Designing a nanobody against a Bacteroidota UPF0102 protein

The starting design was a 120-residue nanobody lying across a strand and neighbouring loops of its target, the UPF0102 protein ENF21_03870 from Bacteroidota.

Target sequence: MAGSGKHDNKKSTEAGRYGEELAATHLCNKGYRILERNWHDRHREIDIIAVKGDTLVFVEVKTRRSDSPELPFESITPRKQRLLVEAAHCYIEKTGIDLKARFDVISVICHPNRNEIDHIEDAIYPDILS

Starting nanobody: QVQLQESGGGLVQAGGSLRLSCAASGSIGLPLYMGWYRQAPGKQRELVAHSGNLGGAYYADSVKGRFTISRDNAKNTVYLQMNSLKPEDTAVYYCNAMVYGPGKSTGDYWGQGTQVTVSS

Predicted structure:
């Protein structure tokens, strides 16, 4: 009787992919250049890696439908924040990029006829996570 | 001095394919991203595609599914495979690379452009 989670994951995956497309478009419209999408290294994942000016930006995208009973959005857990920072360090080591890093969250709420995008710059401070 | 050299443009019939190449030379290290823009007469220059140095890519909606960007980091070269070309793709295509130096602001470099003409 535990099959409902897989059905919900399928719906969330489609909404998640759509939300990431909206986030990528939002970033490009704001002058960001997308370097990577869905970057991973084993268990380390980053939804979007972008650059604007001399700042390297690692973006977590959170997508919800407006009619989801499991709203509201919540802060990224300390564990998820650590994983994101570790993934960013791995990416920087791999590429040798020497730019200031910034960690952003883009929250996407999908309504039937419109979408809400909330871009929170500098949402995660690596020093706080150590 | 960084220089970008495009090649592979030309005249092609609608539905055809072209492959653009752009090699970066000079004291550049590994560009943060490389990509392609295009400009049709009387229009603003628009992004076509760009790629980070690990092969991630972003495409404009007008070219998704038809164009593919790729990079050869050992040669500091970026490619654009253009399939299913339409007359609306007719433009000058410009190579772009973002290079940064120690202790300096980052900077974009541009090629001279290569003409792509798609005939009906």
């Amino acid at each position: 009787m535990a099959g409902s989670g897989k059905h919900d994951n399928k719906k969330s995956t489609e909404a998640g992919r759509y939300g990431e497309e909206l986030a990528a478009t939002h970033l490009c419209n704001k002058g960001y250049r997308i370097l990577e999408r869905n970057w991973h290294d084993r268990h380390r994942e980053i939804d979007i890696i972008a650059v604007k000016g001399d700042t390297l930006v690692f973006v977590e995208v959170k997508t919800r439908r407006s009619d989801s009973p499991e709203l509201p959005f919540e802060s990224i857990t300390p564990r998820k924040q650590r994983l994101l920072v570790e993934a960013a360090h791995c990416y920087i080591e791999k590429t040798g990029i020497d730019l200031k890093a910034r960690f952003d969250v883009i929250s996407v709420i999908c309504h039937p006829n419109r979408n809400e995008i909330d871009h929170i710059e500098d949402a995660i401070y690596p020093d706080i996570l150590s | 001095q960084v220089q970008l050299q495009e090649s592979g443009g030309g005249l092609v019939q609608a539905g055809g394919s072209l492959r653009l190449s752009c090699a970066a030379s000079g004291s550049i290290g590994l560009p943060l991203y490389m990509g392609w823009y295009r400009q049709a007469p009387g229009k603003q220059r628009e992004l076509v595609a760009h790629s980070g140095n690990l092969g991630g890519a972003y495409y404009a909606d007008s070219v998704k599914g038809r164009f593919t960007i790729s990079r050869d980091n050992a040669k500091n070269t970026v490619y654009l495979q253009m399939n299913s070309l339409k007359p609306e793709d007719t433009a000058v295509y410009y190579c772009n690379a973002m290079v940064y130096g120690p202790g300096k602001s980052t900077g974009d470099y541009w090629g001279q452009g290569t003409q792509v003409t798609v005939s009906s």

Residues are numbered sequentially along each chain, without an antibody numbering scheme. The nanobody's CDR1 rested on target Leu35 and its surroundings, CDR2 ran along target Ile34 to Glu36 and reached Trp39 and Tyr91, and CDR3 covered target Ile97 to Leu99. All structures and binding effects here were computed rather than measured, and may be mistaken. Each variant was made from, and compared with, the best design so far, called the incumbent.

1. Changing Tyr33 to Arg in CDR1 made a far poorer predicted binder. The tyrosine had lain against target Arg33, Leu35 and Val51, and the variant found no reliable pose. A positive charge was probably unwelcome beside another arginine and two hydrophobic side chains.

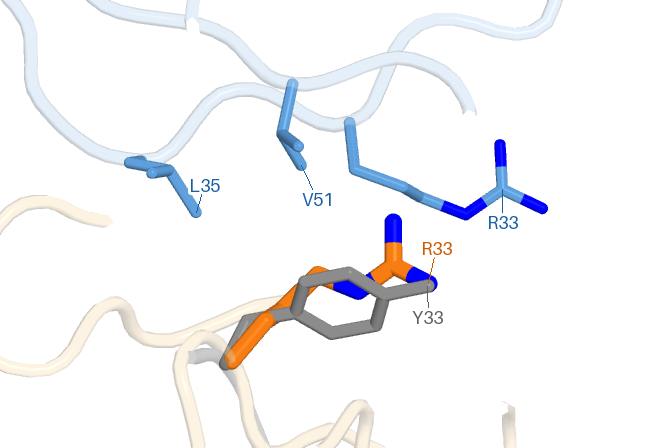
Tyr33 to Arg, laid onto the earlier pose near target Arg33, Leu35 and Val51, with the old side chain gray, the new one orange and target residues blue. Here and below, any dashes link polar atoms that lie close in one sampled model; the description keeps to bonds found in a majority of the models.

2. Gly52 to Arg and Gly56 to His, both in CDR2, were together predicted to diminish binding sharply. The glycines had made backbone hydrogen bonds to target Leu35 and Glu36, respectively. The variant could not be placed confidently, and either change may have been responsible.

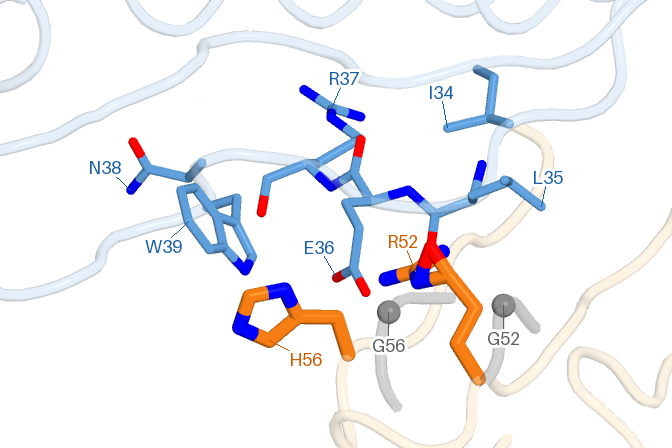
Gly52 to Arg and Gly56 to His beside target Ile34 through Trp39.

3. Gly56 to Ser left predicted binding about level, so the incumbent stayed. Serine touched and hydrogen-bonded to target Glu36, as the glycine backbone had bonded before, while nanobody His50 lost its hold on target Ile34. Gains and losses may have cancelled.

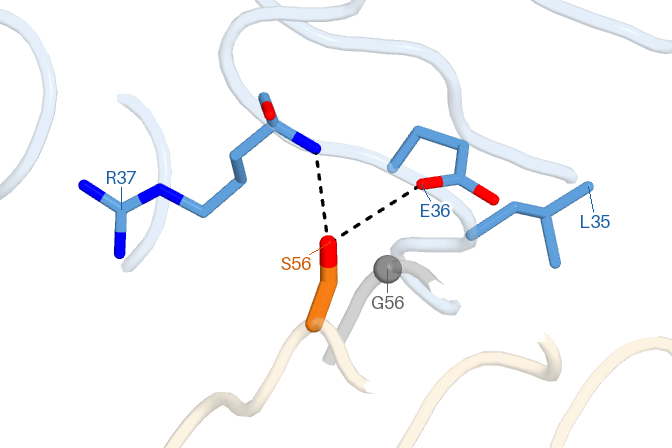
Gly56 to Ser near target Leu35, Glu36 and Arg37.

4. Leu54 to Phe, in CDR2, gave a better predicted binder and became the incumbent. Like leucine, phenylalanine sat against target Glu36, Trp39, Tyr91 and Thr95 and kept a backbone hydrogen bond to Glu36. With the partners unchanged, a plausible explanation is that a broad ring fitted this aromatic patch more fully.

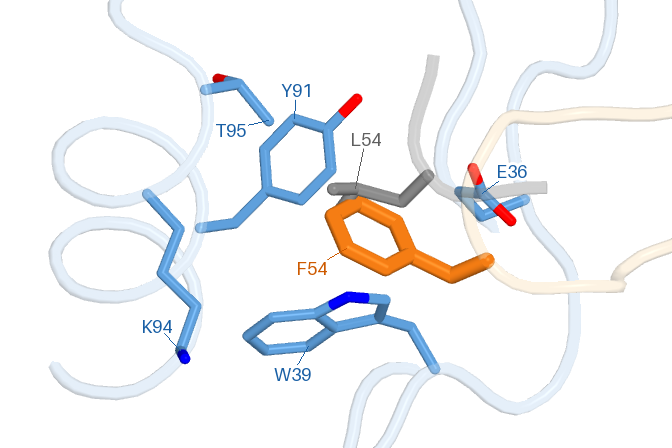
Leu54 to Phe among target Glu36, Trp39, Tyr91, Lys94 and Thr95.

5. Tyr33 to Leu was predicted to boost binding, and it was carried forward alongside Phe54. Both old and new side chains touched target Arg33 and Leu35. Elsewhere, nanobody Gly56 and Thr106 regained hydrogen bonds to target Glu36 and Gly53, so the smaller, uncharged residue may have let the loops settle.

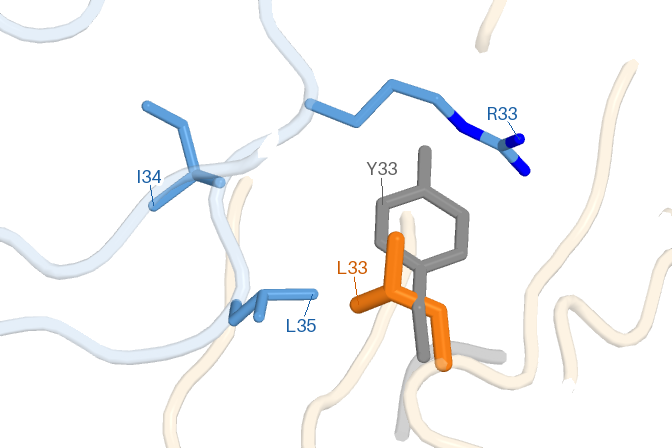
Tyr33 to Leu beside target Arg33, Ile34 and Leu35.

6. Pairing Tyr58 to Asp in CDR2 with Thr106 to Ile in CDR3 produced a poorer predicted binder. Aspartate traded the tyrosine's packing on target Ala24, Cys28 and Ile34 for a salt bridge to target Arg37. Isoleucine touched target Val51 but gave up the threonine's hydrogen bonds to target Gly53 and Asp54. Either trade could have been the costly one.

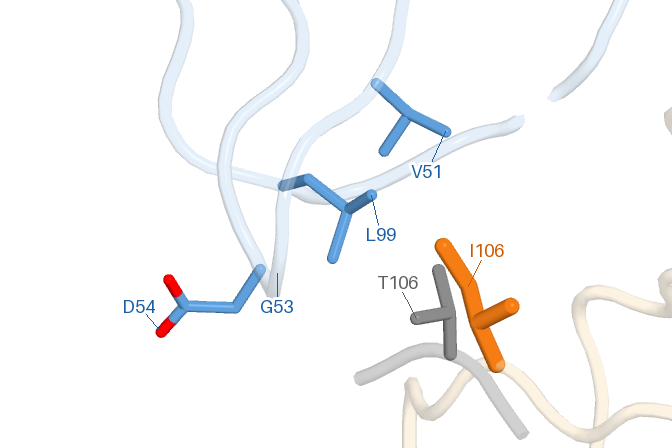
Thr106 to Ile near target Val51, Gly53, Asp54 and Leu99.

7. Gly52 to Phe and Asn53 to Leu, neighbours in CDR2, were jointly predicted to boost binding, and both entered the incumbent. Phenylalanine spread across target Ile34 through Arg37, replacing the glycine's backbone bond to Leu35, while leucine kept the asparagine's backbone bond to target Glu36. Nanobody Leu30 and Leu32 also picked up target Thr95 and Leu35, respectively. Added buried surface may have helped, but neither change was tested alone.

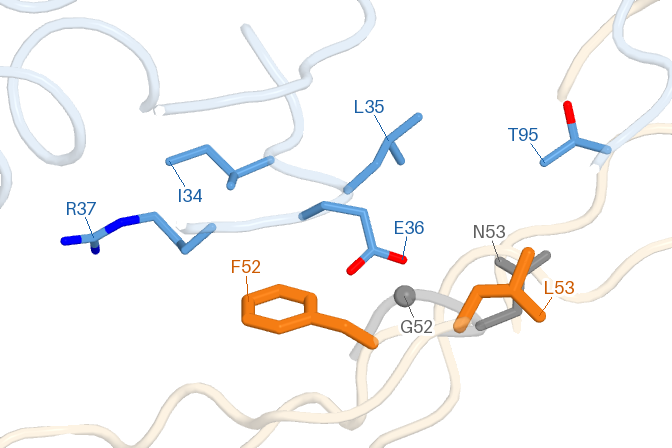
Gly52 to Phe and Asn53 to Leu with target Ile34 through Arg37 and Thr95.

8. With Tyr100 to Arg in CDR3, the design was a much poorer predicted binder. Tyrosine had covered target Ile97 and Leu99 and bonded to the backbone of Asp98. Arginine turned toward target Thr95 and Gly96, keeping only Ile97, and nanobody Lys104 lost its salt bridge to target Asp98. A flexible, charged side chain seemed a weak substitute for the ring on this largely hydrophobic loop.

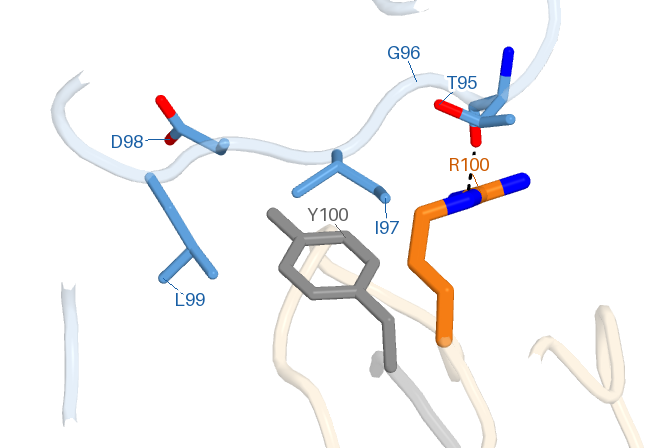
Tyr100 to Arg along target Thr95 through Leu99.

9. Phe54 to Leu, a return to the original residue, was predicted to diminish binding greatly. Leucine still reached target Trp39, Tyr91, Lys94 and Thr95, but nanobody positions 53 and 54 both lost their backbone bonds to target Glu36. As in variant 4, the ring was preferred, perhaps because it also held CDR2 in place.

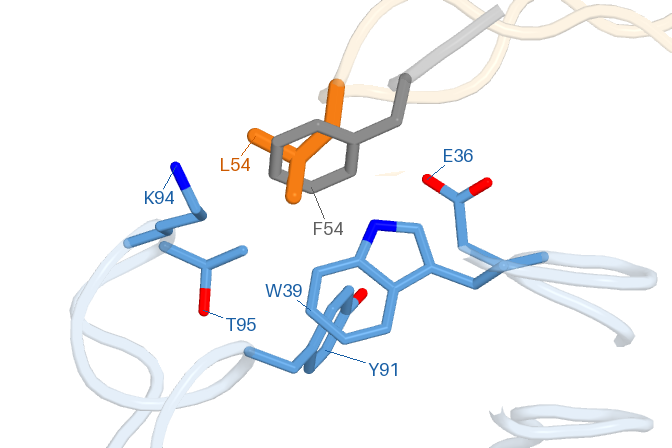
Phe54 to Leu among target Glu36, Trp39, Tyr91, Lys94 and Thr95.

10. Phe52 to His yielded a far poorer predicted binder. Phenylalanine had lain along target Ile34 through Arg37, whereas the histidine variant had no dependable pose. Its polar ring may have been hard to bury there without suitable hydrogen-bond partners.

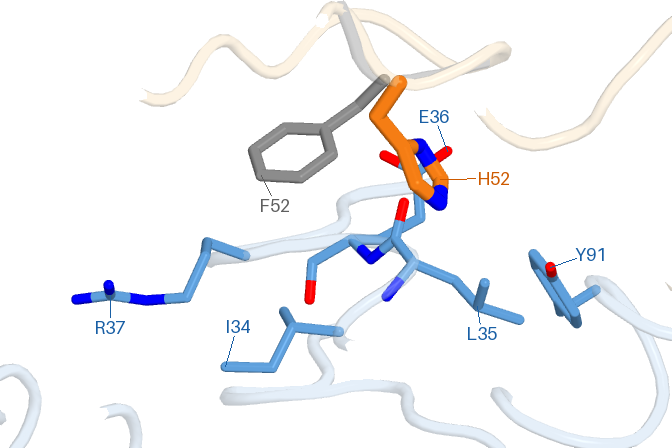
Phe52 to His, laid onto the earlier pose near target Ile34 through Arg37 and Tyr91.

11. Leu32 to Lys, in CDR1, was predicted to diminish binding severely. Leucine had nestled against target Leu35 and Ile97, and with lysine no convincing complex emerged. The likely cause was a charge forced between two hydrophobic side chains.

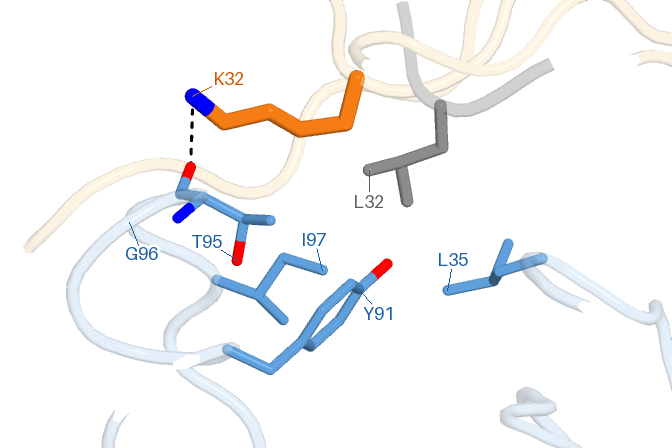
Leu32 to Lys near target Leu35, Tyr91, Thr95, Gly96 and Ile97.

12. Phe52 to Leu made a poorer predicted binder. Leucine kept the phenylalanine's contacts with target Leu35 and Glu36 but missed Ile34 and Arg37. It apparently covered less of the strand while offering no hydrogen bond in return.

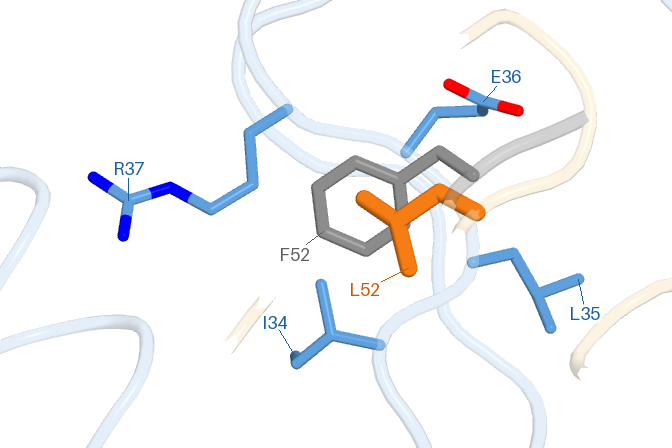
Phe52 to Leu along target Ile34 through Arg37.

13. After Phe52 to Thr, predicted binding was essentially unchanged, and phenylalanine was kept. Threonine packed only against target Leu35 but added a hydrogen bond to target Glu36. That bond may have repaid the lost surface, and the tie showed that a ring was not required here.

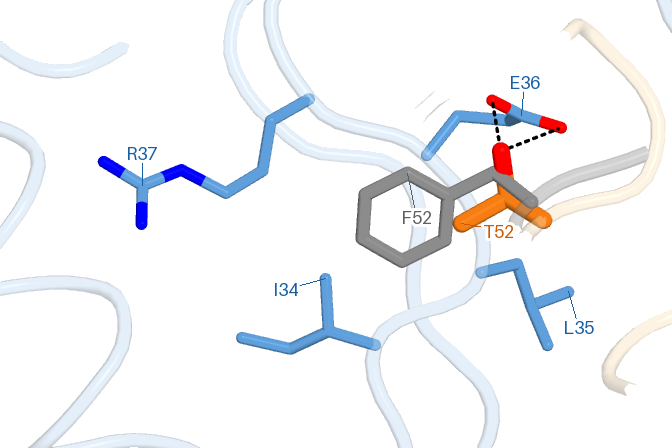
Phe52 to Thr along target Ile34 through Arg37.

14. Leu30 to Ile in CDR1, combined with Ser105 to Asp in CDR3, was predicted to diminish binding. Isoleucine only grazed target Thr95, where leucine had rested firmly. Serine had brushed target Asp54, and aspartate made no lasting contact. Looser packing or repulsion between the aspartates could each have contributed.

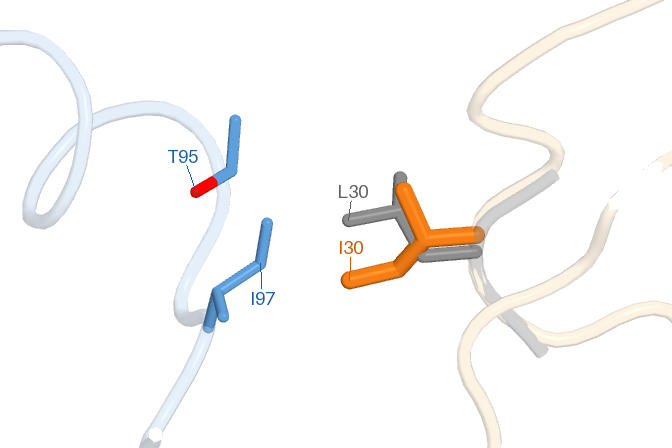
Leu30 to Ile near target Thr95 and Ile97.

15. Two CDR3 changes, Asn96 to Leu and Tyr100 to His, together gave a poorer predicted binder. Position 96 hardly met target Arg33 before or after, and histidine preserved the tyrosine's contacts with target Ile97 through Leu99. Those contacts explained little, though nanobody Lys104 again lost its salt bridge to target Asp98.

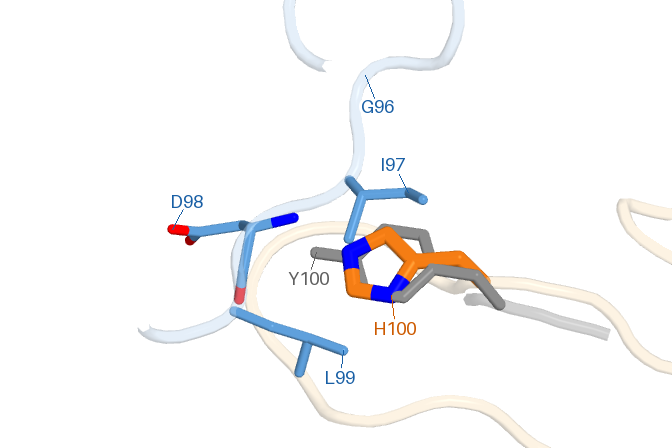
Tyr100 to His beside target Gly96 through Leu99.

16. Leu53 to Thr, in CDR2, was predicted to diminish binding steeply. Both residues made the same backbone hydrogen bond to target Glu36, so the contacts did not account for the drop. Threonine branches close to the backbone and may have suited the loop's shape less well.

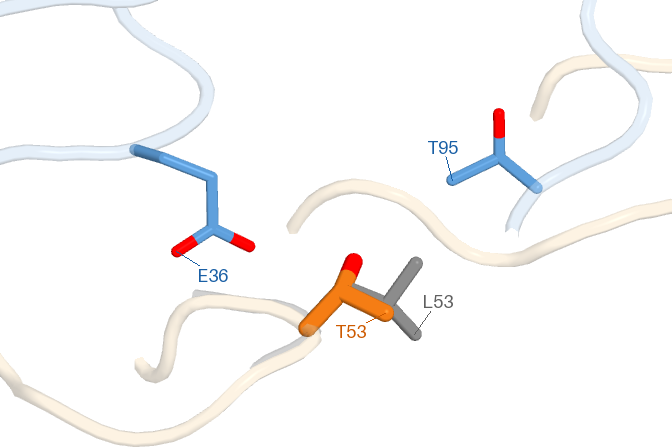
Leu53 to Thr near target Glu36 and Thr95.

The best design overall was variant 7, which carried Tyr33 to Leu, Gly52 to Phe, Asn53 to Leu and Leu54 to Phe. It was a far better predicted binder than the start, with a confidently modelled interface.

Final nanobody: QVQLQESGGGLVQAGGSLRLSCAASGSIGLPLLMGWYRQAPGKQRELVAHSFLFGGAYYADSVKGRFTISRDNAKNTVYLQMNSLKPEDTAVYYCNAMVYGPGKSTGDYWGQGTQVTVSS

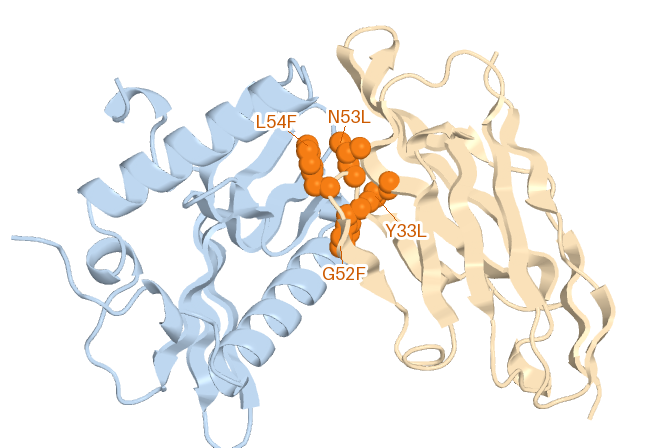
The whole final complex, with the target pale blue, the nanobody pale orange and side chains that differ from the start as orange spheres.

Against this target, the predictions favored a largely hydrophobic CDR2, anchored by backbone bonds from positions 53 and 54 to target Glu36. Nanobody position 54 preferred phenylalanine against target Trp39 and Tyr91, and position 53 preferred leucine to threonine. Position 52 did best with either phenylalanine's broad cover or threonine's hydrogen bond, and less well with leucine or histidine.

The predictions also favored leucines at nanobody positions 32 and 33 around target Leu35, and tyrosine at 100 over target Ile97 and Leu99. The final model's salt bridges joined nanobody Lys104 to target Asp98 and nanobody Asp108 to target Arg33. Positive charge at positions 32, 33 or 100, each facing hydrophobic target side chains, was among the clearest things to avoid.